Designing a minibinder against a Tateyamaria pyrophosphokinase

The starting design is a 64-residue minibinder with four helices, set against 2-amino-4-hydroxy-6-hydroxymethyldihydropteridine pyrophosphokinase from Tateyamaria. All structures and binding outcomes here are computational estimates, and none has been measured.

Target sequence: MPQNQAKLVIALGSNKSSAVGSPAKILQKAIFRMEESGAVIRAQSRFFMTPAVPAGSGPDFVNAVVLLSATWSAPEAITRLHEIEADLGRRRKVRWEQRVVDLDLLAYGDVVRPDVATLRQWMDLPLDQQQESAPGQLLLPHPRMHERAFVLVPMAEVVPDWVHPITRRTVVEMRDSLPVEDLAAIMPFE

Starting binder sequence: MVKLTKEEKRIFKIIYKYMVGLSISRSDRHEINDEEHQLFLEIIERIEENGVDVDEFAKELFAE

Predicted complex (target, then binder):
């Protein structure tokens, strides 16, 4: 077995149907495509129905989180996730059409990229400032994962004890720090 | 010359980053609504109708 396996935590989300099918079927297919690309699925959360944010901005999402092992570097992981999105995602191949599925790299082991100070600076930015800036490089862990119930609820099913390298809290601790109403909105899809 | 309001610049930056696969913009998918996406498409149209390459426009906008 390769000695350089990495553990990756991937968030999946979809709120649009495609030729592949419903959002839930799209997520199932995305997970299959990760395995086809050489990943080993170590844990998979339930699927959850979650509201679009802000309220009224679009249809409800189906969200999930997976833990996988692969020999990919973090940049290679991003490339492969993008390829899966492209293959599954569009009703038509129009550059500016929204994707039907999002696959996000939340964590790559305990790696911090580019460094602690820079990632902390990004995590501390108000959302509008994060959105208006180009970081120039990959940020890991994802700089907003610790604030999102639709990430942390399913993530707690697959890596409950994972410790965020910046907040120094477990997934469960971060989840439990969120407002009760945000957590209550995250419903098992079945 | 394509001039964008402050709000149009904000919307363009957010959605362009998402569409070209920058990791941070992907994470904020829940923050992009259909009205904002429609505005983005209108901005793209204005850029292209003026003969400007969208990616070069974006490069200059982010360099501000």
């Amino acid at each position: 077995m390769p000695q350089n396996q990495a553990k990756l935590v991937i968030a999946l989300g979809s709120n649009k149907s495609s030729a592949v099918g419903s959002p839930a079927k799209i997520l199932q297919k995305a997970i299959f495509r990760m395995e086809e690309s050489g990943a080993v699925i170590r844990a998979q959360s339930r699927f959850f129905m979650t509201p679009a944010v802000p309220a009224g901005s679009g249809p409800d999402f189906v969200n999930a989180v997976v833990l996988l092992s692969a020999t990919w570097s973090a940049p290679e992981a991003i490339t492969r996730l993008h390829e899966i999105e492209a293959d599954l995602g569009r009703r038509r191949k129009v550059r500016w059409e929204q994707r039907v599925v999002d696959l996000d790299l939340l964590a790559y082991g305990d790696v911090v990229r580019p460094d602690v100070a820079t990632l902390r600076q990004w995590m501390d930015l108000p959302l509008d400032q994060q959105q208006e800036s180009a970081p120039g490089q990959l940020l890991l862990p994802h700089p907003r994962m610790h604030e999102r119930a639709f990430v942390l609820v399913p993530m707690a099913e697959v890596v409950p004890d994972w410790v965020h390298p910046i907040t120094r809290r477990t997934v469960v601790e971060m989840r439990d720090s969120l407002p009760v109403e945000d957590l209550a909105a995250i419903m098992p899809f079945e | 010359m394509v001039k964008l309001t402050k709000e149009e610049k904000r919307i363009f930056k957010i959605i362009y980053k998402y569409m070209v696969g920058l990791s941070i913009s992907r994470s904020d998918r829940h923050e992009i609504n259909d009205e904002e996406h429609q505005l983005f498409l209108e901005i793209i149209e204005r850029i292209e109708e003026n003969g400007v390459d969208v990616d070069e426009f974006a490069k200059e906008l982010f360099a501000e």

Binder helices 1, 3 and 4 surround the target's loop residue Trp96 with Tyr16, Met19, Phe40, Leu41, Ile44 and Val54. Binder Lys17 and Phe62 meet a second target loop, around Ser133. Helix 2 brings charged and polar side chains to the target's Glu85, Asp102, Arg144 and Arg148. Each design below mutates the best design so far and is compared with it.

What happens when Lys13 goes to Asn, Tyr18 to Leu and Glu31 to Gln? Predicted binding is weaker, and the mutations are dropped. Originally, Lys13 rests against target Glu132, Tyr18 hydrogen-bonds to target Asp102, and Glu31 forms a salt bridge with target Arg148. Leucine has no hydroxyl and glutamine no charge, so lost polar pairings may be responsible, but the variant cannot be placed reliably enough to tell.

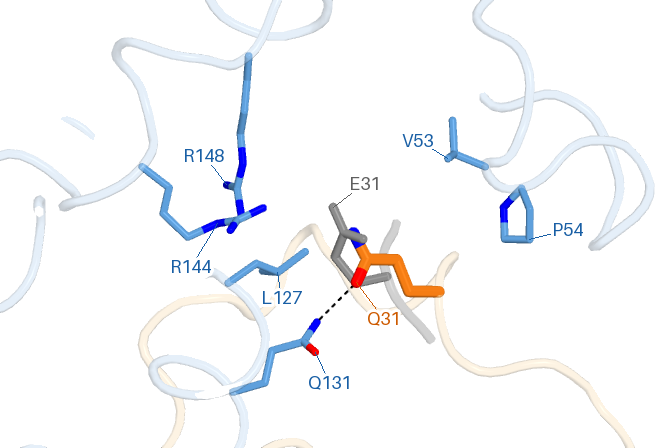
Glu31 to Gln near target Val53, Leu127 and Arg148, with the old side chain gray, the new one orange and target residues blue. Throughout, dashed lines are the polar contacts of just the one model drawn; only those that persist from model to model count as bonds in the text.

How does a design with Lys13 to Ser, Arg26 to Lys and His30 to Asn fare? It scores below the starting design. In helix 2, Arg26 normally pairs with target His82 and Glu85, while His30 lies against target Val53, Phe61 and Phe150. Lysine offers fewer hydrogen-bonding groups than arginine, and asparagine lacks a ring to lay against aromatic neighbors. Either could matter, as could shortening Lys13, though the new binding geometry is uncertain.

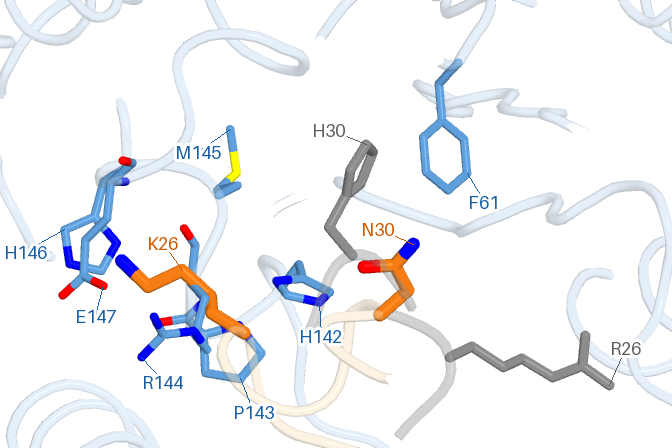
His30 to Asn and Arg26 to Lys, laid onto the earlier pose near target Phe61, His142 and Arg144.

What about Tyr16 to Phe, Lys17 to Arg and Phe62 to Ile? Together they are predicted to be neutral, so the starting design stays. The original residues touch target Trp96, the backbone of target Gln130, Gln131 and Ser133, and target Ser133 and Ala134, respectively. The replacements preserve a ring, a positive charge and a hydrophobic side chain. That might explain the tie, but no dependable pose supports it.

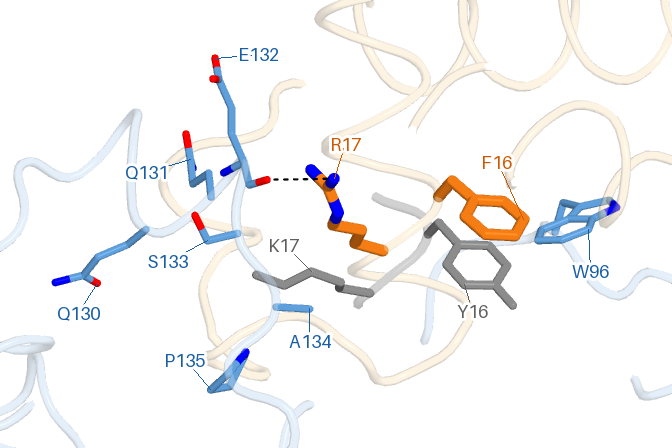
Lys17 to Arg and Tyr16 to Phe, with target Trp96 and Gln130 through Pro135.

What does Phe62 to Tyr do on its own? Predicted binding is much stronger, and this becomes the best design so far. In helix 4, phenylalanine touches target Ser133 and Ala134, whereas tyrosine also reaches Glu132 and Pro135. Binder Ile14, Tyr16 and Lys17 gain contacts with the same loop, although Lys17 loses a hydrogen bond and Met19 some packing. The added hydroxyl has no evident hydrogen-bond partner on the target, so the benefit seems to come from a closer fit along the loop.

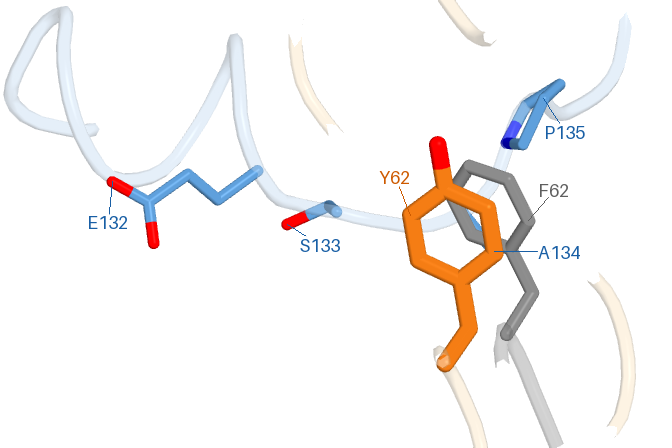
Phe62 to Tyr beside target Glu132, Ser133, Ala134 and Pro135.

With Tyr62 in place, what is the effect of Met19 to Gln? The design is predicted to bind more weakly and is set aside. Glutamine keeps methionine's contact with target Trp96 and adds hydrogen bonds to the backbone of target Arg95, Trp96 and Glu97. However, binder Ile14, Tyr16 and Lys17 lose the packing they gained with Tyr62. In this setting, the new hydrogen bonds may come at the expense of the fit elsewhere.

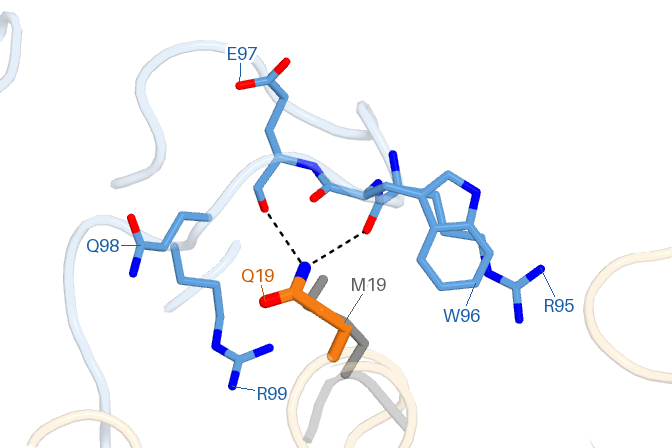
Met19 to Gln beside target Arg95 through Arg99.

How do Val20 to Ile, Asp28 to Trp and Phe40 to Met work together? They are predicted to be strongly deleterious. Val20 and Phe40 both touch target Trp96, and Asp28 forms salt bridges with target Arg144 and Arg148. Tryptophan puts a bulky neutral ring where an acid met positive charges, and methionine removes a ring beside target Trp96. Both are plausible costs, but the variant's placement is too uncertain to separate them.

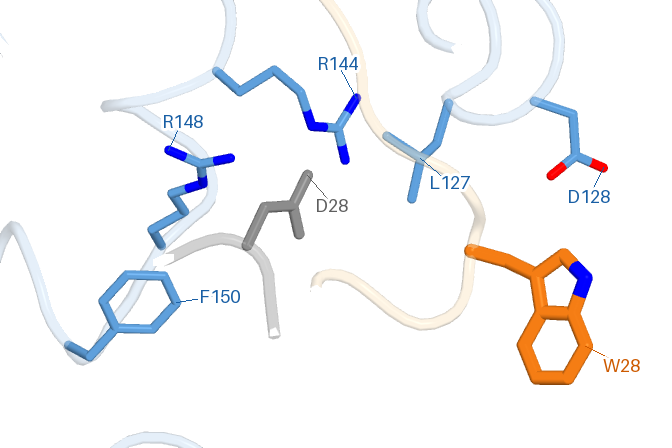
Asp28 to Trp, laid onto the earlier pose near target Leu127, Arg144 and Arg148.

What follows from Met19 to Glu, Val20 to Thr and Tyr62 to Phe? This design scores far below the best design so far. Glu19 gains a salt bridge with target Arg99, but Thr20 loses valine's contact with target Pro135, and Phe62 no longer reaches target Glu132 or Pro135. Binder Leu22 also parts from target Leu138. The looser packing appears to outweigh the new charge pair, though no single mutation can be blamed.

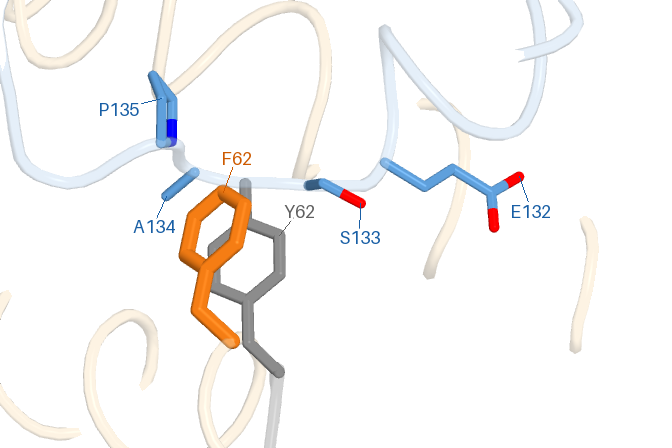
Tyr62 to Phe, with target Glu132 through Pro135.

What happens in helix 3 when His37 goes to Tyr? By the model, the design is less likely to bind, so histidine stays. Histidine hydrogen-bonds to the backbone of target Trp96 and Gln98, and tyrosine keeps only the bond to Trp96. Helix 1 also loses contacts with target Glu132, Ala134 and Pro135. The larger ring may shift the binder away from its earlier fit.

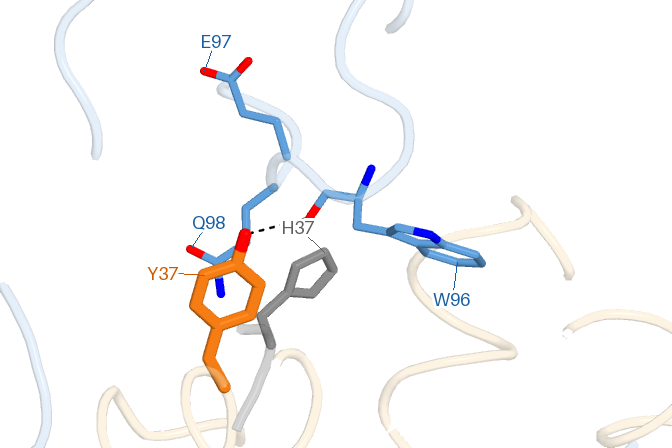
His37 to Tyr beside target Trp96, Glu97 and Gln98.

And if Tyr16 goes to Phe, His37 to Ile and Val54 to Gln? Predicted binding is much weaker. All the original residues contact target Trp96. An isoleucine side chain cannot make hydrogen bonds as histidine does, and glutamine brings a polar group into a hydrophobic cluster. These are only likely explanations, since the variant has no trustworthy pose. Tyr16 to Phe also appeared in the neutral design, which points tentatively to the other mutations.

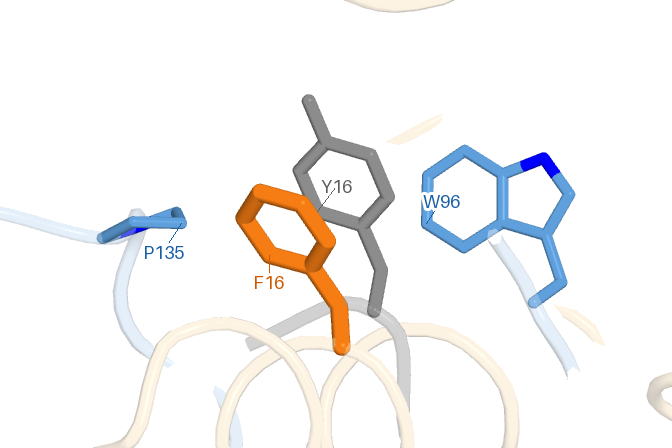
Tyr16 to Phe, laid onto the earlier pose near target Trp96 and Pro135.

Where does a design with Met19 to Leu, Ser25 to Asn and Tyr62 to Phe land? It scores below the best design so far. Leu19 still touches target Trp96, and this time Phe62 retains all of tyrosine's contacts. In the binder's loop, Ser25 had rested against target Asp104, whereas Asn25 only grazes target Gln130 and Arg144. That loss may contribute, along with reduced packing by binder Ile14 and Lys17.

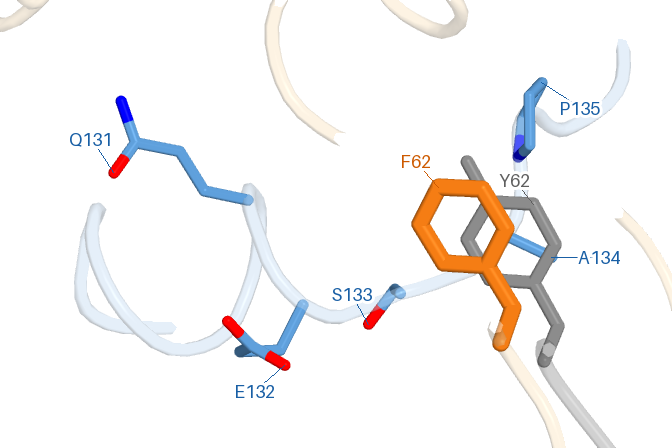
Tyr62 to Phe, with target Gln131 through Pro135.

What comes of pairing Ile44 to Val with Tyr62 to Phe? The pair is predicted to be deleterious. The smaller Val44 still reaches target Trp96, but Phe62 loses target Pro135, and binder Ile14, Tyr16 and Lys17 lose packing along that loop. Every return to phenylalanine has accompanied weaker predicted binding, consistent with the gain from Phe62 to Tyr alone. Tyr62 stays.

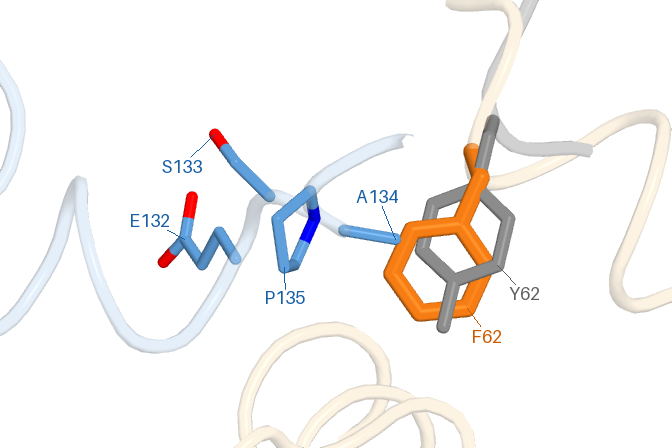
Tyr62 to Phe near target Glu132, Ser133, Ala134 and Pro135.

How does the binder respond to Met19 to Gln, Val20 to Thr and Glu31 to Trp? It is predicted to bind more tightly, and all three mutations carry forward. Glu31 had touched target Leu127 and hydrogen-bonded to target Gln131. Trp31 gives up that bond but spreads across target Val53, Leu127, Arg148 and Phe150, a largely hydrophobic patch suited to a broad ring. Gln19 hydrogen-bonds to target Arg99 and the backbone of Trp96 and Glu97, while Thr20 stays against target Trp96. Since Gln19 alone scored lower, Trp31 is a plausible source of the gain, but it is never tested separately.

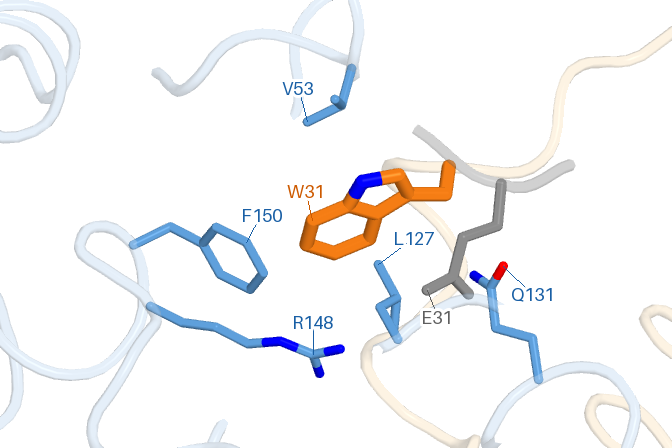
Glu31 to Trp among target Val53, Leu127, Arg148 and Phe150.

What is the result of Tyr18 to Leu with His30 to Gly? The design is far less likely to bind, by the model. Leu18 keeps a backbone hydrogen bond to target Arg99 but loses tyrosine's packing and its bond to target Asp102. His30 had hydrogen-bonded to target Thr50 and Asn63 and nestled against target Phe61 and Phe150, whereas glycine hardly reaches the surface. Glycine may also destabilize helix 2. Both original rings combine packing with polar bonding, and losing that combination probably explains the drop.

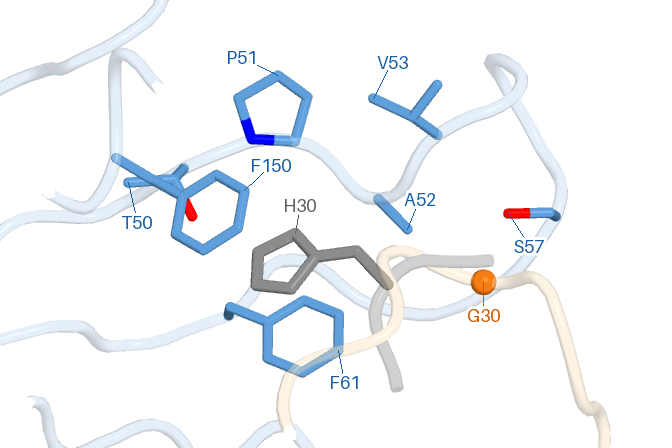
His30 to Gly near target Thr50, Val53, Phe61 and Phe150.

What do Ile24 to Thr and Glu36 to Asp bring? Predicted binding is stronger, making this the best design so far. In the binder's loop, Thr24 keeps isoleucine's contacts with target Leu139 and Pro143 and gives up those with Trp122 and Gln130. Position 36 has no lasting target contact with either side chain. Binder Arg26 gains packing against target Glu85, Asp102 and Leu103. A smaller residue at 24 may let Arg26 settle more closely, though an indirect effect of Asp36 cannot be excluded.

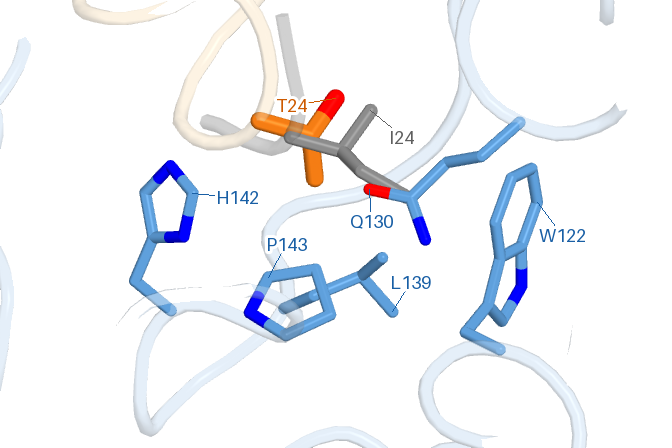
Ile24 to Thr near target Trp122, Gln130, Leu139 and Pro143.

What changes with Lys17 to Ser? The design is predicted to bind more weakly, so lysine stays. Lys17 hydrogen-bonds to target Gln130 and Ser133 and lies along target Ala134 and Pro135. Serine keeps only a bond to the Ser133 backbone, and binder Arg26 loses its recently gained packing. The position seems to need a long side chain with a hydrogen-bond donor at its tip.

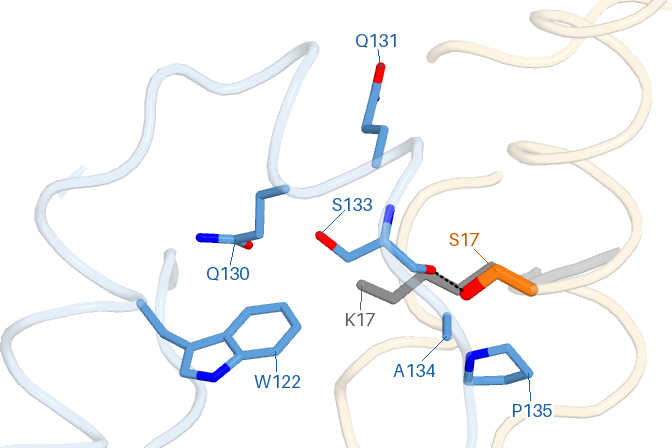
Lys17 to Ser near target Gln130, Ser133, Ala134 and Pro135.

How does Tyr16 to Ala with Tyr62 to Ile turn out? It scores far below the best design so far. Tyr16 had spanned target Trp96 and Pro135, but alanine only brushes Trp96. Ile62 keeps target Ala134 while losing Ser133 and Pro135, and binder Lys17 loses some of its hold there too. Removing both rings probably leaves these target loops poorly covered.

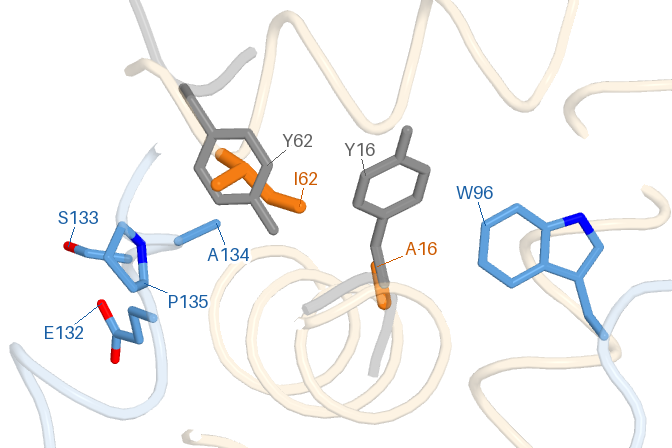
Tyr62 to Ile and Tyr16 to Ala, with target Trp96 and Glu132 through Pro135.

The best design overall carries Met19 to Gln, Val20 to Thr, Ile24 to Thr, Glu31 to Trp, Glu36 to Asp and Phe62 to Tyr. Its predicted binding is much stronger than the starting design's, and its interface is modelled with confidence.

Final binder sequence: MVKLTKEEKRIFKIIYKYQTGLSTSRSDRHWINDEDHQLFLEIIERIEENGVDVDEFAKELYAE

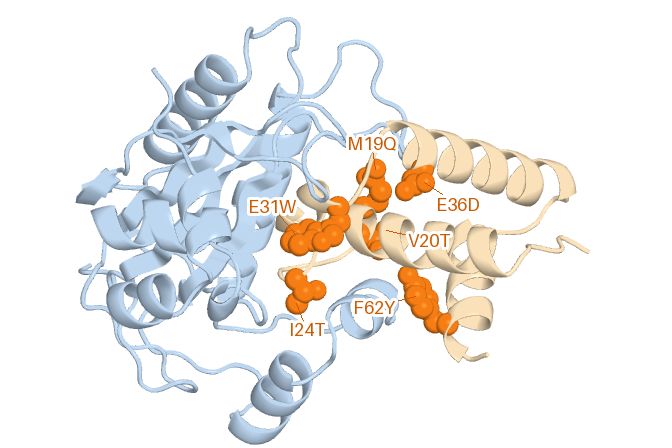
The final complex, with the target pale blue, the binder pale orange and side chains that differ from the start as orange spheres.

For this target, the predictions favor a binder that holds both the Trp96 loop and the loop from Gln130 to Pro135. The clearest preferences, each tested alone, are tyrosine over phenylalanine at binder position 62, lysine over serine at 17 and histidine over tyrosine at 37. Around target Trp96, the favored design retains an aromatic ring at 16 and hydrophobic side chains at 40, 41, 44 and 54.

Evidence elsewhere comes from combined mutations. It favors binder Tyr18 beside target Asp102, Arg26 beside target Glu85, Asp28 beside target Arg148, and His30 against target Phe61 and Phe150. A broad ring at binder position 31 appears to suit the patch around target Leu127, with the smaller threonine at 24 and serine at 25. Gln19 is favored only in company with Thr20 and Trp31. The predictions argue against stripping away interface rings, putting bulk in place of a paired charge, or adding a hydrogen bond or salt bridge at the cost of packing along the target's loops.